The patch of target under this nanobody combines hydrophobic side chains, a few charges and exposed backbone, spread over helices, strands and a loop. It belongs to a VapC45 PIN-like domain-containing protein from Sphaerotilaceae. All structures and binding effects here are predicted by computer, and none has been measured.

Target sequence: MKVMFDNNLSETIARAISVLSEEKDLAERVVHLQEVFPAHMADTAWMDGLGAQGSCWVVITRDQLSKRAGEERKAIRRNGLIAYVLDNQWASQTFWPMASRLVDWWPLIVQHARTARAGVYRVPWKMGTARQLTSC

Starting nanobody: QVQLQESGGGLVQPGGSLRLSCAASGTVVLSDMMGWYRQAPGKERELVASIINSGVTFYAESVEGRFTISRDNVKNTLYLQMNSLKPEDTAMYYCRDILLDSWGQGTQVTVSS

Numbering runs sequentially along each chain rather than following an antibody scheme. The binder covers the target's helical Glu35, Val36, Gly49, Ala52 and Gln53, loop residues Phe37, Pro38 and Met41, and strand residues Lys2, Arg29 and Trp57. Every replacement is in the binder, and each mutant is built on and compared with the best so far, the working design.

Q: What happens on changing serine 54 to aspartate and aspartate 101 to asparagine? Ser54, in CDR2, has no steady target contact, while Asp101, in CDR3, forms a salt bridge with the target's Arg29.

A: The pair is computed to be favorable and becomes the working design. Asp54 makes no lasting contact, and Asn101 still lies against Arg29, now through a neutral hydrogen bond. The contacts don't explain the gain, and neither replacement can be credited alone.

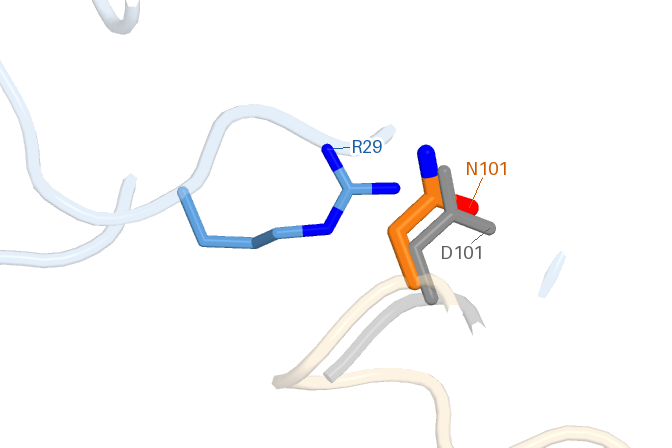
Aspartate 101 to asparagine beside the target's Arg29, with the old side chain gray, the new one orange and target residues blue. Only one of the repeated predictions is pictured each time, with dashes for its possible hydrogen bonds; only those that persist from model to model count as bonds in the text.

Q: In CDR1, Asp32 only brushes the target's Gln53. How does aspartate 32 to leucine fare?

A: It is a poorer predicted binder and is dropped. Leucine makes no more contact than aspartate did. The binder's Asn53 gains contacts with the target's Gly49 and Ala52, but its Met33 loses Gln53. Possibly the hydrophobic side chain unsettles its neighbor without finding cover itself.

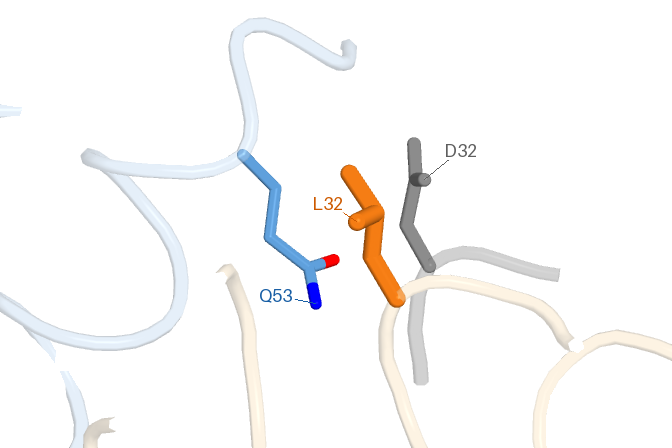
Aspartate 32 to leucine, with the target's Gln53.

Q: Val56, in CDR2, grazes the target's Ala52. What about valine 56 to asparagine?

A: This is expected to enhance affinity, so Asn56 joins the working design. Its contact with Ala52 is just as faint, and the binder's Leu47 stops packing against the target's Pro38. A polar group may suit this lightly covered spot, though no new contact accounts for the gain.

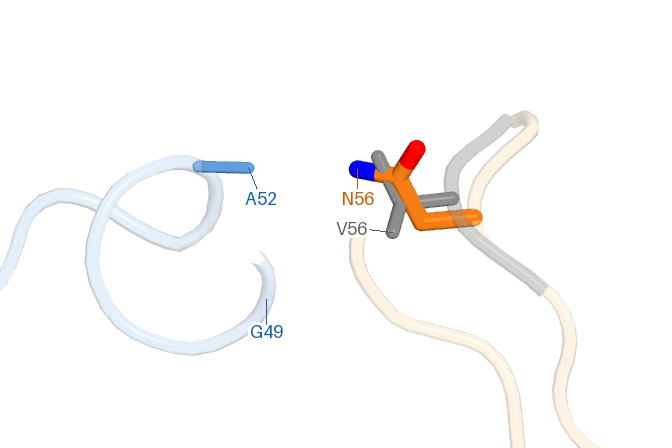
Valine 56 to asparagine, near the target's Gly49 and Ala52.

Q: What if CDR2 takes both isoleucine 52 to valine and asparagine 56 to phenylalanine? Ile52 rests against the target's Phe37, Gly49 and Gln53, and Asn56 skims Ala52.

A: The mutant comes out behind in the prediction and is set aside. Phe56 reaches the target's Asp48, Gly49 and Ala52, and the binder's Leu47 regains Pro38, but the shorter Val52 loses Gly49. Extra contact at the rim may not repay a looser central fit, although either replacement could be responsible.

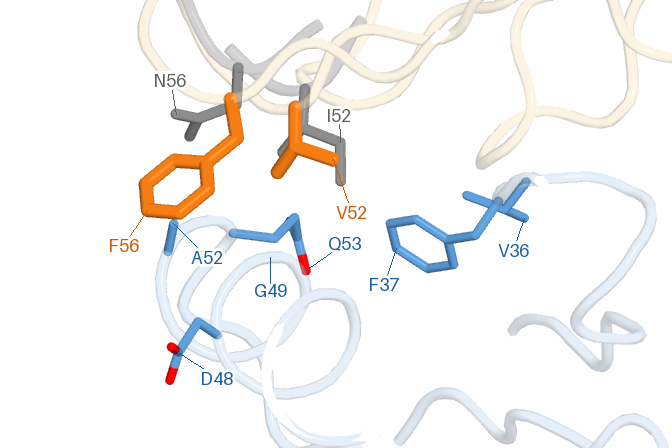
Isoleucine 52 to valine and asparagine 56 to phenylalanine, with target residues including Phe37, Asp48, Gly49 and Ala52.

Q: Does valine 29 to leucine matter, at a CDR1 position with no steady target contact?

A: Predicted binding is essentially unchanged. The longer side chain finds no partner either, and the working design keeps valine.

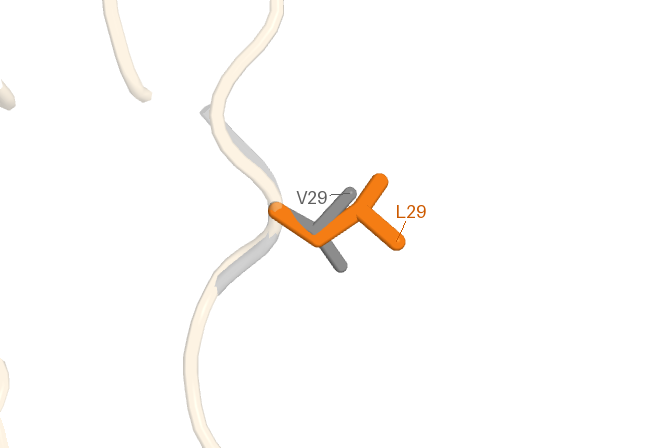
Valine 29 to leucine, with no target residue near enough to draw.

Q: Its neighbor Val28 also stands clear of the target. What does valine 28 to threonine do?

A: It is predicted to be harmless, but brings no gain and is not kept. Threonine adds a hydroxyl to a similar shape, and it too stays out of contact.

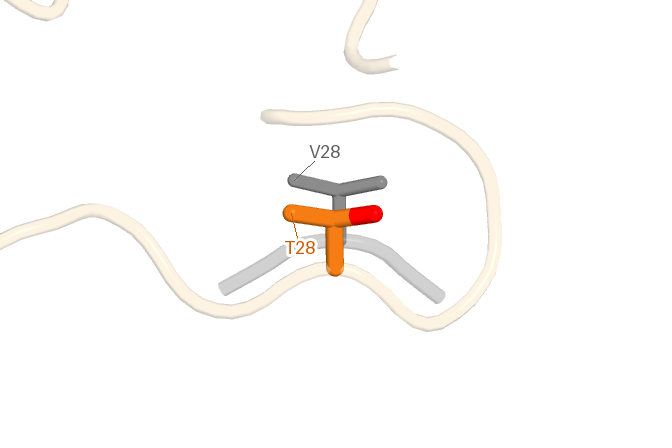
Valine 28 to threonine, with no target residue within drawing range.

Q: Gly55, in CDR2, has no regular contact with the target. How does glycine 55 to aspartate compare?

A: The mutant is a better predicted binder and becomes the working design. Asp55 makes no steady contact, so the cause is unclear. Aspartate might restrict the loop's flexibility or alter its electrostatics usefully.

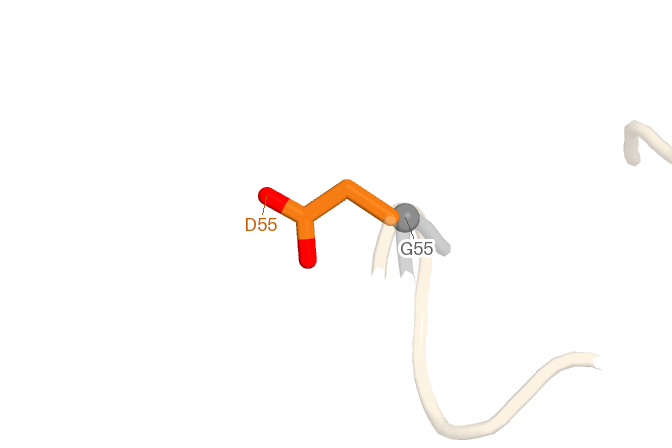
Glycine 55 to aspartate, with no target residue close enough to show.

Q: What follows from asparagine 53 to arginine together with leucine 99 to alanine? Asn53, in CDR2, hydrogen bonds to the backbone of the target's Ala52, and Leu99, in CDR3, nestles against its Lys2 and Trp57.

A: Affinity is expected to fall sharply, and the pair is discarded. Arg53 loses the hydrogen bond, and tiny Ala99 only grazes the target's Lys2 and Arg29. The binder's Ile98 and Leu47 also lose packing on Val36 and Glu35 respectively, while its Asp32 gains a hydrogen bond to Gln53. Either the lost backbone bond or the lost hydrophobic bulk could explain the drop.

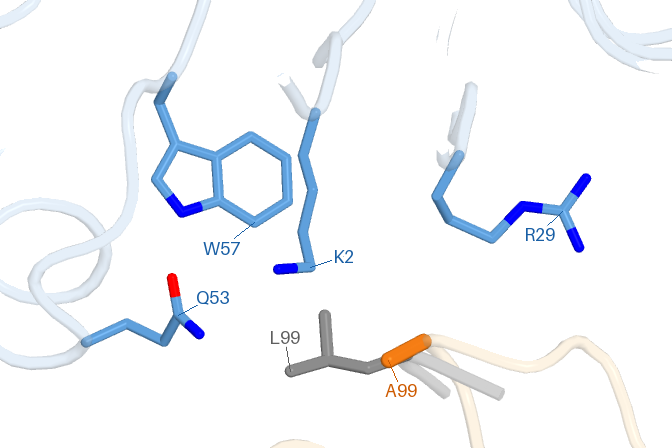
Leucine 99 to alanine, among the target's Lys2, Arg29, Gln53 and Trp57.

Q: Tyr59, in CDR2, lightly touches the target's Pro38, and Asn101 hydrogen bonds to its Arg29. What about tyrosine 59 to phenylalanine with asparagine 101 to aspartate?

A: The prediction is about level, so the working design stands. Phe59 remains marginal, and Asp101 restores the salt bridge. Arg29 seems to accept a charged or a neutral partner, which cautions against crediting the first mutant's gain to Asn101.

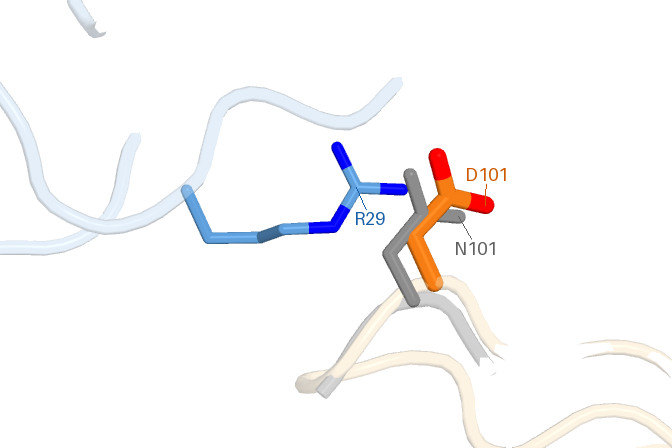
Asparagine 101 to aspartate, beside the target's Arg29.

Q: How does leucine 99 to lysine fare on its own, where leucine meets the target's Lys2 and Trp57?

A: It is computed to be strongly unfavorable and is not retained. The nanobody adopts a different pose, with Lys99 forming a salt bridge to the target's Glu22 while sitting near the like-charged Arg29. A positive charge probably fits badly in the original site, between Lys2 and Arg29.

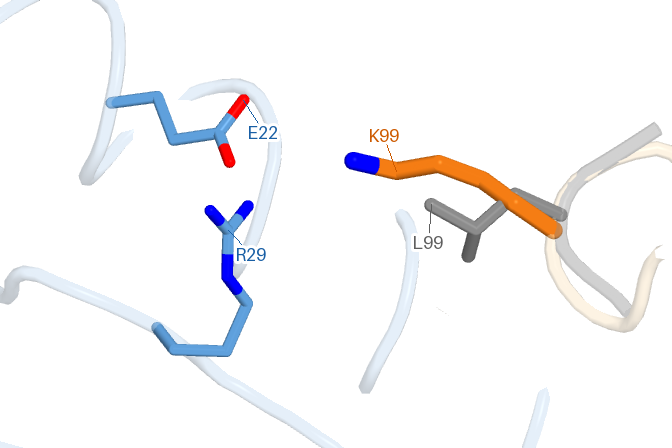
Leucine 99 to lysine, with the old binder overlaid on the new pose and the target's Glu22 and Arg29 drawn.

Q: What does tyrosine 59 to aspartate do to the light contact with the target's Pro38?

A: Predicted affinity hardly moves, and tyrosine stays. Aspartate brushes Pro38 much as both aromatic residues do, suggesting that this side chain contributes little.

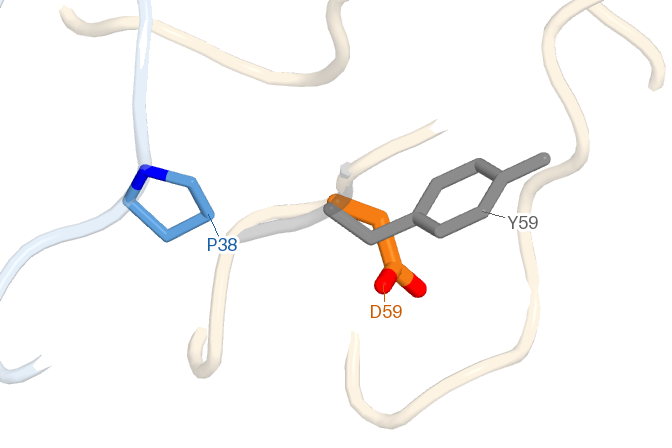
Tyrosine 59 to aspartate, near the target's Pro38.

Q: Phe58, in CDR2, covers the target's Phe37, Pro38 and Met41, while Asn101 bonds to its Arg29. What comes of phenylalanine 58 to isoleucine plus asparagine 101 to proline?

A: This mutant comes out far behind in the prediction and is left aside. Ile58 misses Met41, and Pro101 has no steady contact. The backbone hydrogen bond to Arg29 passes from the binder's Ile98 to Leu99, and its Leu47 loses Glu35. Proline may distort CDR3, or the loss of the broad ring may be to blame.

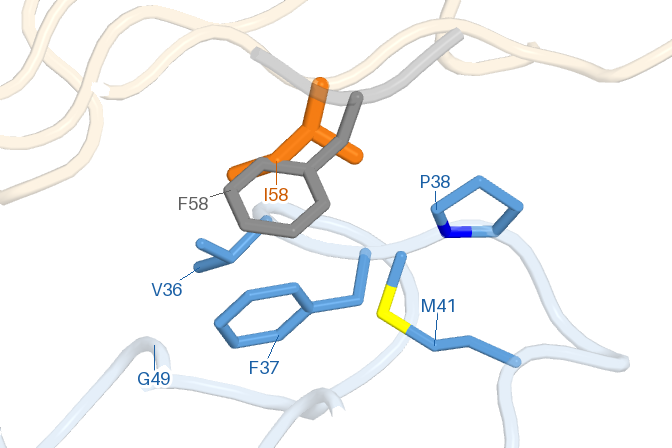
Phenylalanine 58 to isoleucine, with target residues including Phe37, Pro38 and Met41.

Q: And isoleucine 52 to threonine with asparagine 101 to glutamine? The old residues touch, respectively, the target's Phe37, Gly49 and Gln53, and its Arg29.

A: Together they are predicted to be very harmful, and neither is kept. Thr52, like valine, loses Gly49, and it brings a polar group next to Phe37. Gln101 still bonds to Arg29, but the backbone bond again shifts from the binder's Ile98 to Leu99, and Leu47 again loses Glu35. Poorer packing and a displaced CDR3 are both plausible causes.

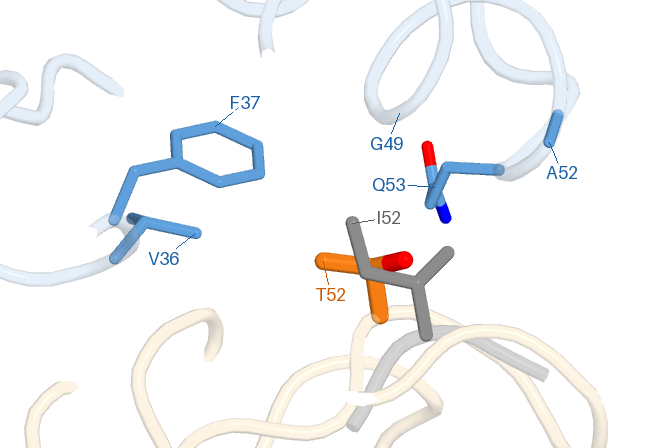
Isoleucine 52 to threonine, with target residues including Phe37, Gly49 and Gln53.

Q: What about leucine 99 to isoleucine, against the target's Lys2 and Trp57?

A: It is computed to be roughly neutral, so leucine remains. Ile99 keeps Lys2, gives up Trp57 and adds a backbone hydrogen bond to the target's Arg29, while the binder's Asp32 bonds to Gln53. Uncharged bulk seems to matter more here than touching Trp57 specifically.

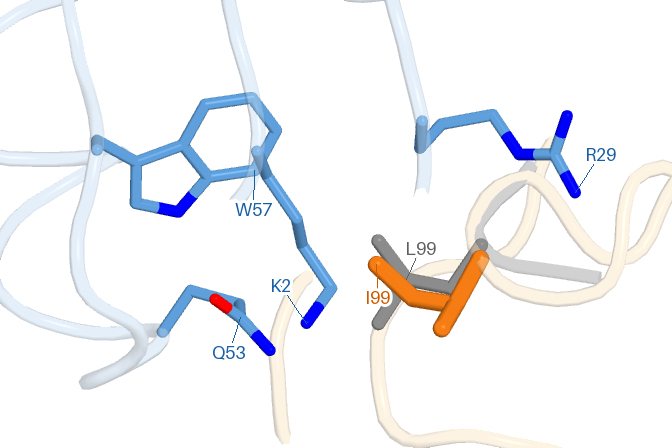
Leucine 99 to isoleucine, among the target's Lys2, Arg29, Gln53 and Trp57.

Q: What is the effect of isoleucine 52 to tyrosine, where isoleucine sits against the target's Phe37, Gly49 and Gln53?

A: It is expected to reduce affinity greatly and is not adopted. No reliable pose emerges, so its contacts cannot be read. The ring may be too large for the space isoleucine fills.

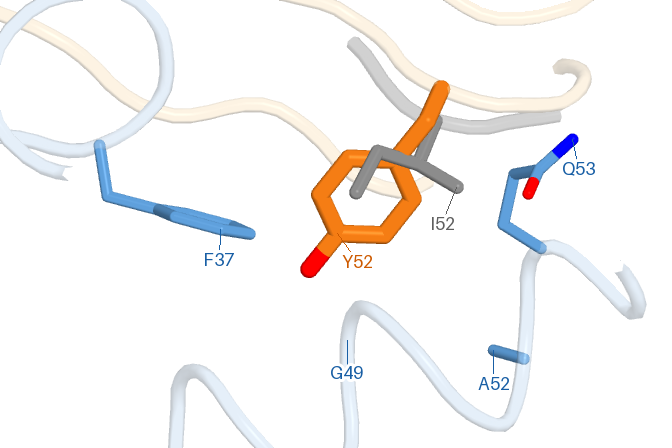
Isoleucine 52 to tyrosine, with the target's Phe37, Gly49, Ala52 and Gln53.

The best design overall carries serine 54 to aspartate, glycine 55 to aspartate, valine 56 to asparagine and aspartate 101 to asparagine. It is a far better predicted binder than the start, with a confidently modelled interface.

Final nanobody: QVQLQESGGGLVQPGGSLRLSCAASGTVVLSDMMGWYRQAPGKERELVASIINDDNTFYAESVEGRFTISRDNVKNTLYLQMNSLKPEDTAMYYCRDILLNSWGQGTQVTVSS

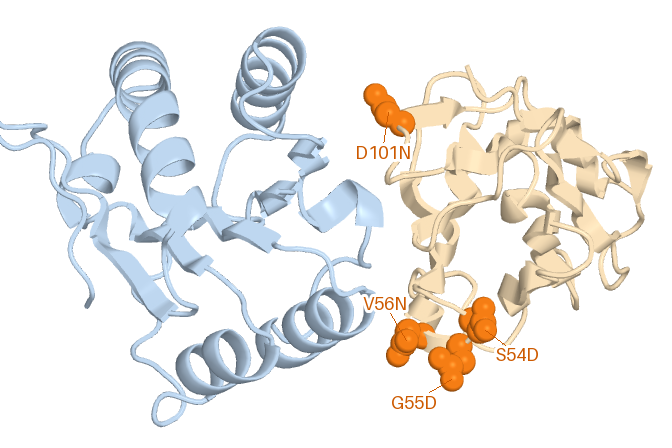
The final complex, with the target pale blue, the binder pale orange and side chains that differ from the start as orange spheres.

Against this target, the predictions favor a closely fitted hydrophobic core. The binder's Ile52 fills the space by the target's Phe37, Gly49 and Gln53, its Phe58 spans Phe37, Pro38 and Met41, and position 99 suits leucine or isoleucine beside Lys2. The binder's Met33, Leu47 and Ile98, never varied, all pack against the target's Val36.

Polar contacts complete the modelled interface. The binder's Tyr37, Ser50 and Asn53 hydrogen bond to the target's backbone at Glu35, Val36 and Ala52 respectively. Its Arg96 pairs with Glu35, its Ile98 backbone bonds to Arg29, and asparagine or aspartate at 101 also engages Arg29.

The predictions also favor small polar or acidic residues across binder positions 54 to 56, despite little direct contact, and tolerate the replacements tried at 28, 29 and 59. They argue against tyrosine at 52, lysine at 99 and leucine at 32. Smaller residues at 52, 58 or 99, arginine at 53, phenylalanine at 56, and proline or glutamine at 101 also deserve caution, though each was tried only alongside another replacement.